Scientist: The target is a DUF2383 domain-containing protein from Phaeodactylibacter: MANNQDKPWNKKRYDANTHASGIALINNLMMRNKDAEERYREAAAVATDESLVQYLESLARYRNSLYEPLFEWMNALPPTPMPISKQSRSYLYEHWGDFREALLLNNKSKVVEFCEDSEKKISRAYREAVAQTGVPKDINEFLNKQLQHILKIRRKVERMETVPMLHDNDF

The starting design is a 70-residue minibinder: MKVEEALEQIKELDEEDKRQLKYNLDYYIRYMENHGLLSDEEIEELWEKWKNASDEDKAYIYVTFVEAIQ

Structure prediction before any mutation:
């Protein structure tokens, strides 16, 4: 192993002052996708209806598929200290009691409504990130690519019945 | 960051905020694993310890990882 001590990242490419705003955006969206994935998996574990379980698990897999490229950005850079502080609450956390009740009562339309509202909040976070000025072009283009893919999926879901049927090749 | 400072911050968190702390730790663990700094055995032992950790133990674990990354 060559003793270049900064092997996880290339110092010529990375400059903390130039990339700081982009790194903050990636980290924020990374954590939002992780929280959503975990919440959808928790919901799937509570649900008894097969179509709801399938829908929730597909949302969880989709969120993970967005999380992983964001993590790869962070993994290629020097590690960033993360605060021990209260964070902005996710939509599903703020409504967890009512969401769990809908799952237990097998209220399919309400479950889908909660999930769509959660998806809208994350999409809004992506729009805000893409609109931010002073962000490196490659990071902005990457986030916009994820946003456009998210919006494509949402347009598909809007045309479906009460419980969306999403398959892996829809992503 | 000192362990006492981390403990004071952790004590102010509710259980949902502690989910975020766990996500941060997962990031550090994956980062270290990808860079050859942790084995699978060490990771498994860490998650078992975290599972039932007091706020004090969580503060110690978290600060240890923050310092190791530096």
């Amino acid at each position: 192993m060559a003793n270049n001590q900064d092997k996880p990242w290339n110092k010529k490419r990375y400059d903390a002052n130039t990339h700081a705003s982009g790194i903050a955006l990636i980290n924020n969206l990374m954590m939002r996708n992780k929280d959503a994935e975990e919440r959808y998996r928790e919901a799937a574990a509570v649900a008894t209806d097969e179509s709801l379980v399938q829908y929730l698990e597909s949302l969880a897999r989709y969120r993970n598929s967005l999380y992983e490229p964001l993590f790869e950005w962070m993994n290629a850079l020097p590690p960033t200290p993360m605060p021990i502080s209260k964070q902005s609450r996710s939509y599903l956390y703020e409504h967890w009691g009512d969401f769990r009740e809908a799952l237990l009562l097998n209220n399919k339309s309400k479950v889908v409504e909660f999930c769509e509202d959660s998806e809208k909040k994350i999409s809004r976070a992506y729009r805000e990130a893409v609109a931010q000025t002073g962000v490196p072009k490659d990071i902005n283009e990457f986030l916009n690519k994820q946003l456009q893919h998210i919006l494509k999926i949402r347009r598909k879901v809007e045309r479906m019945e009460t419980v969306p049927m999403l398959h892996d090749n829809d992503f | 960051m000192k362990v006492e400072e981390a403990l004071e911050q952790i004590k102010e968190l509710d259980e949902e905020d502690k989910r975020q702390l766990k996500y941060n730790l997962d990031y550090y663990i994956r980062y270290m694993e990808n860079h050859g700094l942790l084995s699978d055995e060490e990771i498994e032992e860490l998650w078992e310890k975290w599972k039932n950790a007091s706020d004090e133990d969580k503060a110690y674990i978290y600060v240890t990882f923050v310092e190791a990354i530096q």

Where do they meet?

Colleague: The binder's second helix lies across target helices bearing M30, M31, D35, F71 and N75, and beside the target loop from L77 to S90. Nothing here is measured: structures and outcomes alike are computed predictions. Each variant is compared with the parent, the best design so far.

Scientist: Does I10V bring about stronger binding than the starting design's?

Colleague: No, predicted binding is about the same, so the parent stays. In the binder's first helix, I10 rests against target I84. The shorter valine gives up that contact at no evident cost.

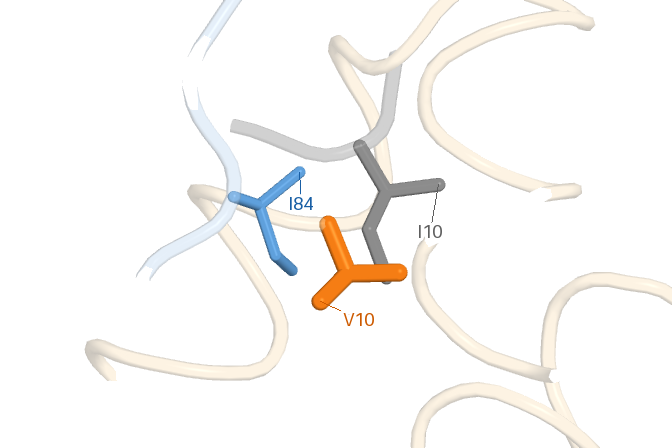
I10V beside target I84, with the old side chain gray, the new one orange and the target blue. The close-ups each come from a single predicted structure, whose polar contacts are dashed; the description keeps to bonds found in a majority of the models.

Scientist: Can the Q9W variant out-bind the parent?

Colleague: Yes, it is predicted to, and it becomes the parent. Both side chains reach target I84 from the first helix, but tryptophan's broad ring may cover it better. Binder D17 and Q20 also gain contact with that isoleucine, while binder M1 loses it.

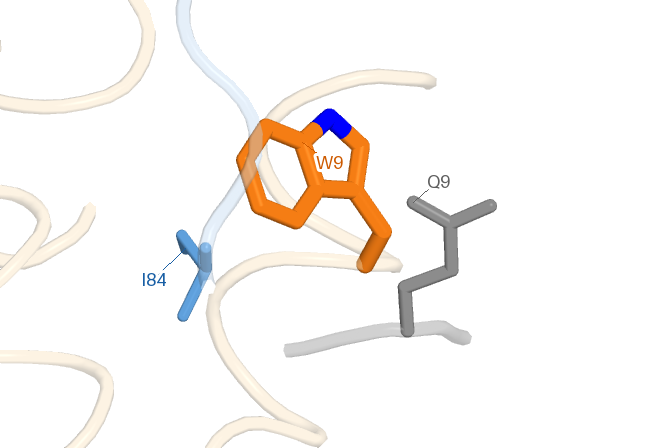
Q9W beside target I84.

Scientist: How would you classify the effect of L13A with Y27S on binding?

Colleague: Greatly decreased, in the prediction. Alanine in the binder's loop no longer reaches target I84. In the second helix, Y27 lies against target M30, F71, M74 and M82, whereas serine only grazes M30 and F71, and the binder shifts. Either loss of nonpolar surface could be responsible.

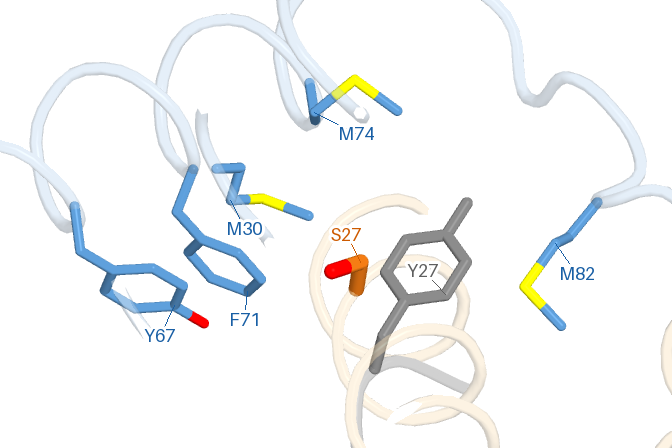
Y27S with target M30, Y67, F71, M74 and M82.

Scientist: Does Y27H alone reduce the binder's hold?

Colleague: Yes, the predicted hold is much reduced. Histidine touches the same target residues, so the contacts alone don't explain it. Perhaps a smaller, more polar ring suits this hydrophobic patch poorly.

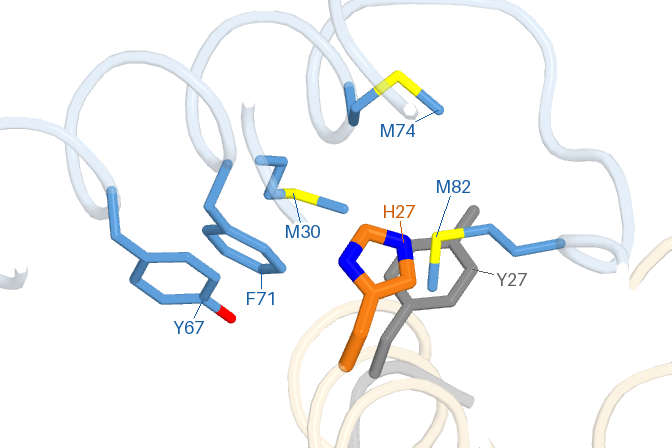
Y27H with target M30, Y67, F71, M74 and M82.

Scientist: Do R30Y and I69A make the association less stable?

Colleague: Yes, it is predicted to be far less stable. In the parent, R30 forms a salt bridge with target E68 and leans on F71, while the fourth helix's I69 meets target P79. The substitutions remove a charge and some nonpolar bulk, but the variant cannot be placed reliably, so the cause is uncertain.

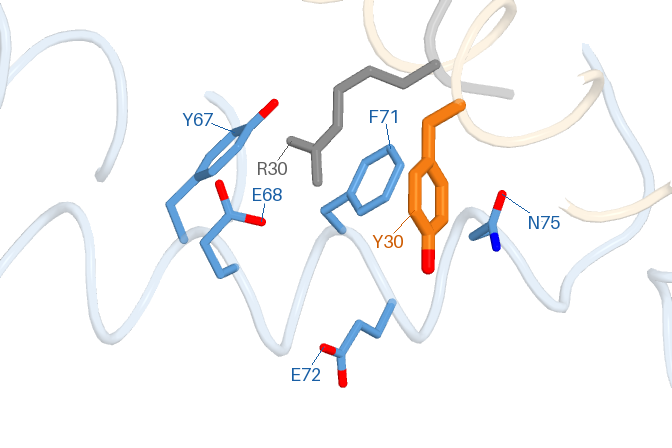
R30Y laid onto the parent's pose, near target E68, F71 and N75.

Scientist: Do E16Y and Q20M bring about stronger binding?

Colleague: Yes, stronger binding is predicted, and both join Q9W in the parent. Early in the second helix, E16 pairs with target R39 but sits near the like-charged D35. Tyrosine drops both interactions, stays against target R89 and Y93, and hydrogen-bonds to the S90 backbone. Binder M20 trades glutamine's contacts with target I84, S85 and S88 for packing against D35. Relief of repulsion may help, though neither substitution is tested alone.

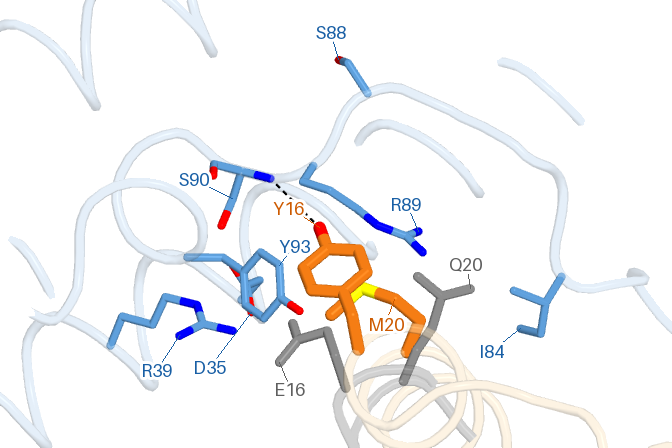
E16Y and Q20M with target D35, R39, R89, S90 and Y93.

Scientist: Can a variant with Y16R, N24V and I69K out-bind this parent?

Colleague: No, it falls far short in the prediction, although R16 gains a salt bridge to target D35. The arginine also approaches the positive target R89, V24 loses asparagine's hydrogen bond to target N27, and K69 puts a charge by target P79 and P81. Any of these might outweigh the gain.

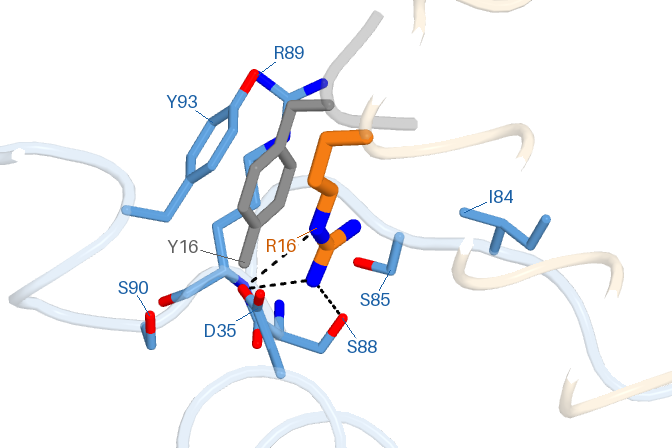
Y16R with target D35, S88, R89 and Y93.

Scientist: Is binding increased, decreased or unchanged by L21V, N24F and E67K?

Colleague: Sharply decreased, as modelled. V21 loses leucine's contact with target I84. F24 lies against target M31, P81 and M82 but cannot hydrogen-bond to N27, and binder Y28 loses its bond to the target M82 backbone. K67, at a previously uninvolved position, just brushes target K7. The added packing may not repay the lost contacts.

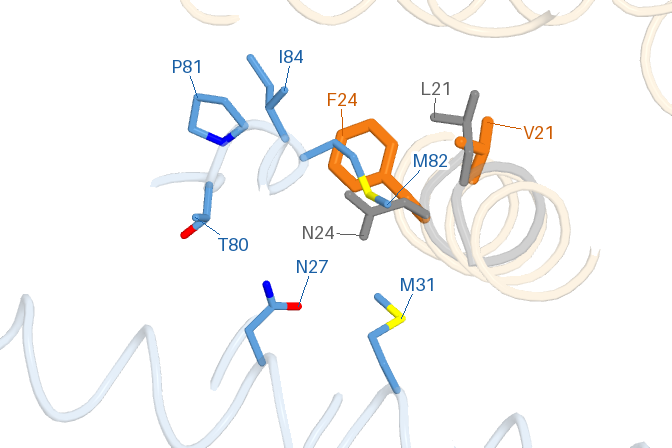
N24F and L21V with target N27, M31, P81, M82 and I84.

Scientist: Do R19K, Y27Q and F65Y reduce the hold?

Colleague: Yes, the computed hold is far weaker. In the parent, R19 pairs with target E42, Y27 covers the patch around target F71, and F65 meets target P79 and P81. No dependable arrangement emerges for the variant. Losing the ring at 27 is a plausible cause, but it isn't isolated.

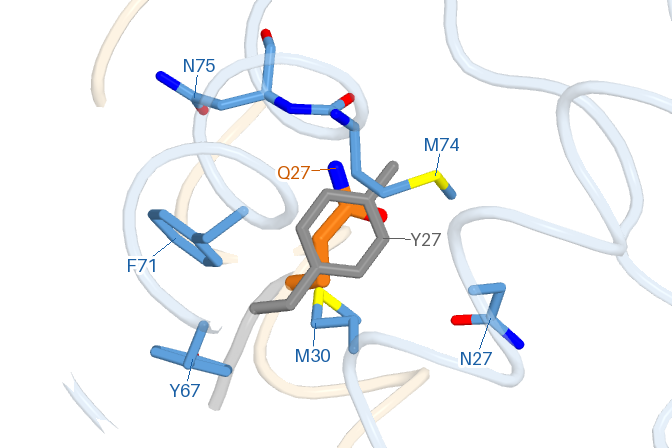
Y27Q with target M30, Y67, F71 and M74.

Scientist: Does I10V, on the present parent, make the association less stable?

Colleague: Yes, predicted stability drops. Neither side chain steadily touches the target here, so the effect may be indirect: binder Y16 loses its bond to target S90, and binder D17 leaves target I84. A substitution that is neutral in one parent can be costly in another.

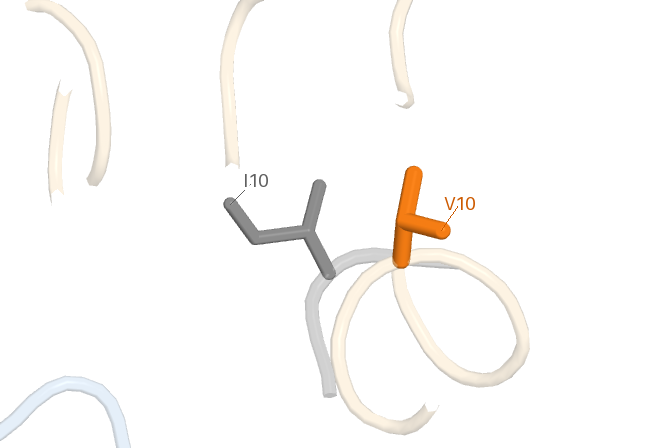
I10V, with the parent laid onto the variant's pose and no target residue close enough to draw.

Scientist: Do N24P, N34S and Y62E bring about stronger binding?

Colleague: No, predicted binding weakens greatly. P24 loses the bond to target N27, and proline may also distort the helix. E62 gives up tyrosine's contact with target P81, while S34 keeps a hydrogen bond to target N75.

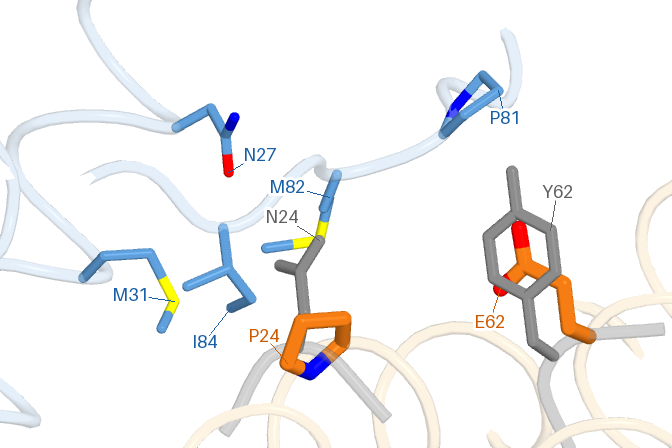
N24P and Y62E with target N27, M31, P81, M82 and I84.

Scientist: Can the variant with Y16V, Y27F and Y28V out-bind the parent?

Colleague: No, it is expected to fall far short, and its position on the target is unresolved. The parent's Y16 and Y28 bond to the target backbone at S90 and M82, which valine side chains cannot do. F27 keeps the ring and loses only the hydroxyl, but its own effect can't be separated.

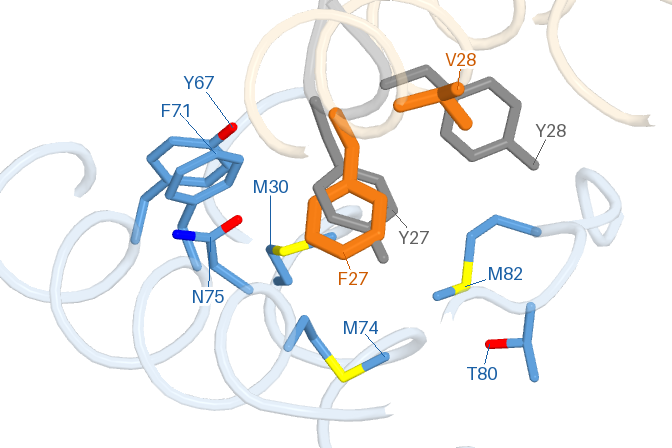
Y27F and Y28V with target M30, F71, M74 and M82.

Scientist: How would you classify M20Q, Y31Q and H35Q together?

Colleague: Predicted binding is greatly decreased. Q20 loses methionine's packing against target D35. Late in the second helix, Y31 contacts target W9, N75 and P79, and binder H35 bonds to the target N75 backbone. Glutamines at these two positions find other backbone partners, target M74, T80 and L77, but those bonds may be poor compensation for the lost rings and methionine.

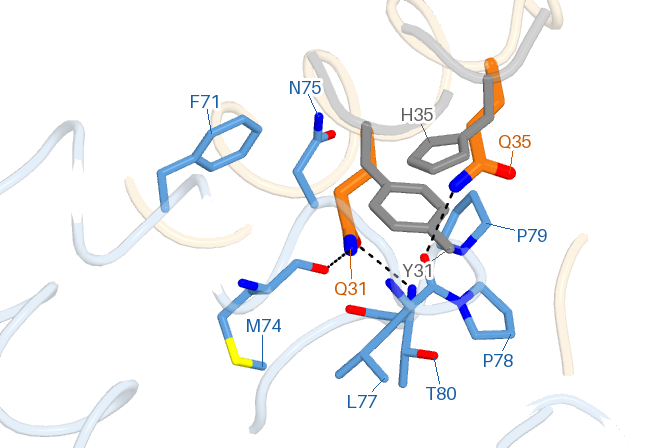
Y31Q and H35Q with target M74, N75, L77, P79 and T80.

Scientist: Do Y31A and H35Y loosen the hold?

Colleague: Yes, the modelled hold is much looser. A31 only skims target F71 and N75, and Y35 exchanges the backbone bond at target N75 for contact with target P8 and W9. This again suggests that binder Y31, H35 or both matter.

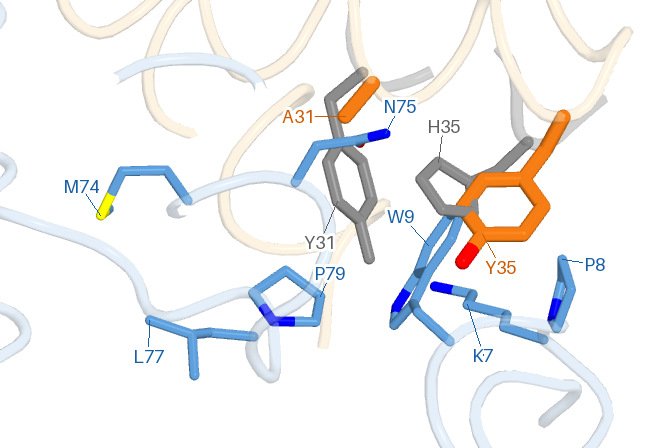
H35Y and Y31A with target P8, W9, N75 and P79.

Scientist: Do W9K, N24Q and W50L make the association less stable?

Colleague: No, it is predicted to become more stable, and this variant is the new parent. Q24 keeps the bond to target N27 and contact with M31, and also reaches M82. K9 still meets target I84, now joined by binder I10 and L13, although binder D17 and L21 leave it. Position 50 has no steady target contact either way. The longer amide at 24 is an appealing explanation, but the three come together.

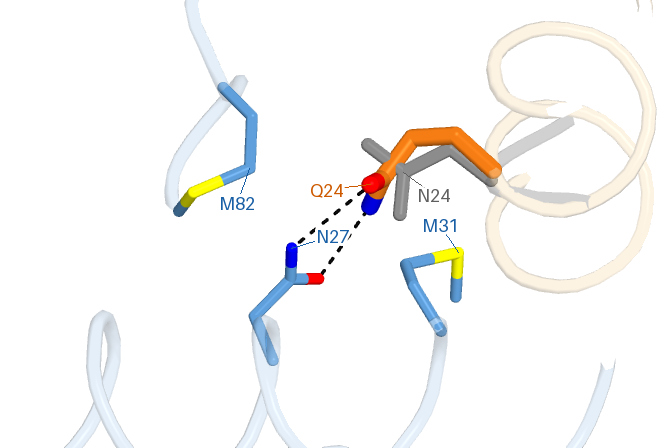
N24Q with target N27, M31 and M82.

Scientist: Does N34S alone bring about stronger binding?

Colleague: No, predicted binding roughly matches the parent's, so N34 stays. Serine preserves the hydrogen bond to target N75, which may be all this position needs.

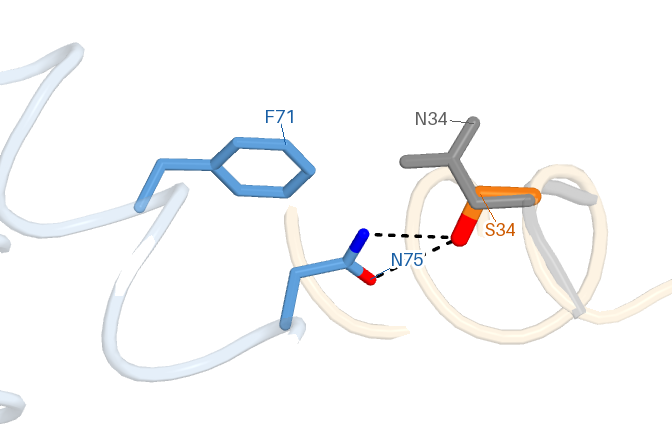
N34S with target F71 and N75.

Scientist: Can the Y28W variant out-bind the parent?

Colleague: No, it falls short in the prediction. Tryptophan settles against target P79 and P81 but loses tyrosine's hydrogen bond to the M82 backbone. That bond seems worth more than a larger ring.

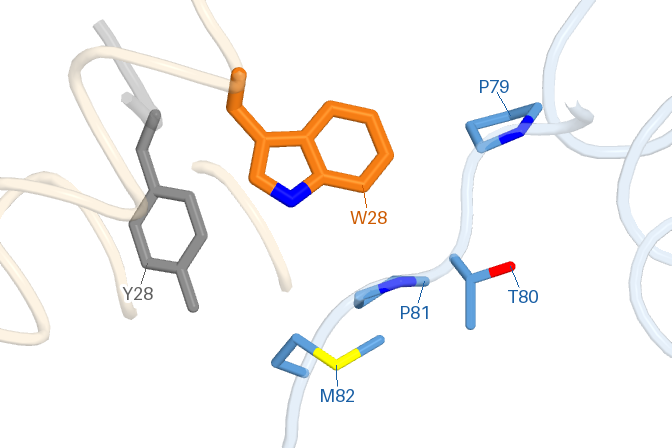
Y28W with target P79, T80, P81 and M82.

Scientist: Is binding increased, decreased or unchanged with D17E, Y28E and N34Q?

Colleague: Decreased, as computed. E17 retains aspartate's contacts with target K86, Q87 and R89, and binder Q34 still bonds to target N75. E28 loses the bond to target M82, making it a likely contributor, although binder Y16 also slips away from target Q87 and S88.

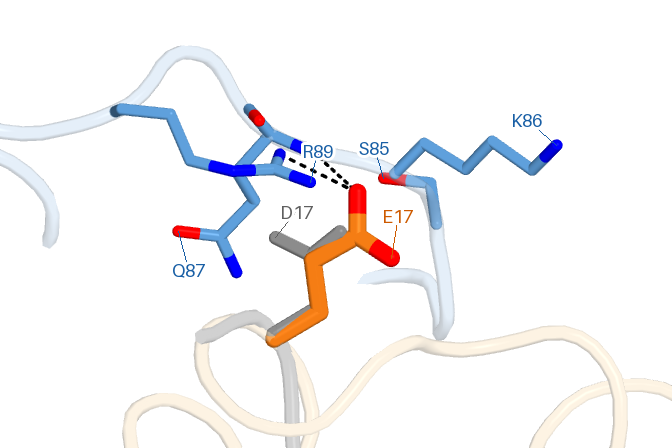
D17E with target S85, K86, Q87 and R89.

Scientist: Which design is best overall?

Colleague: The one carrying Q9K, E16Y, Q20M, N24Q and W50L relative to the start, which is predicted to bind far better than that design: MKVEEALEKIKELDEYDKRMLKYQLDYYIRYMENHGLLSDEEIEELWEKLKNASDEDKAYIYVTFVEAIQ

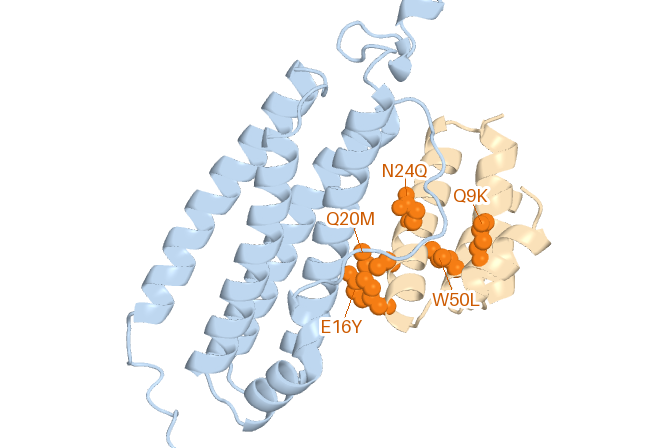
The final complex, with the target pale blue, the binder pale orange and side chains that differ from the start as orange spheres.

Scientist: What does this target want from a binder?

Colleague: The predictions favor a second helix that combines aromatic packing with well-placed hydrogen bonds. Single substitutions give the clearest support to binder Y27, against target M30, F71 and M74, and binder Y28, bonded to the target M82 backbone.

Grouped substitutions suggest tyrosine at 16 beside target R89 and Y93, methionine at 20 against target M31 and D35, and glutamine at 24 reaching target N27. They also support keeping binder R30 opposite target E68, binder Y31 and H35 around target N75, and bulky, largely nonpolar side chains at 62, 65 and 69 along the target loop. Binder positions 9, 10 and 13 cover target I84, and position 34 accepts asparagine or serine.

The predictions disfavor smaller polar residues at 27, giving up the hydrogen bonds at 24 and 28, and stripping the rings from 31 and 35 together. New contacts, even a salt bridge, need not make up for the ones a variant loses.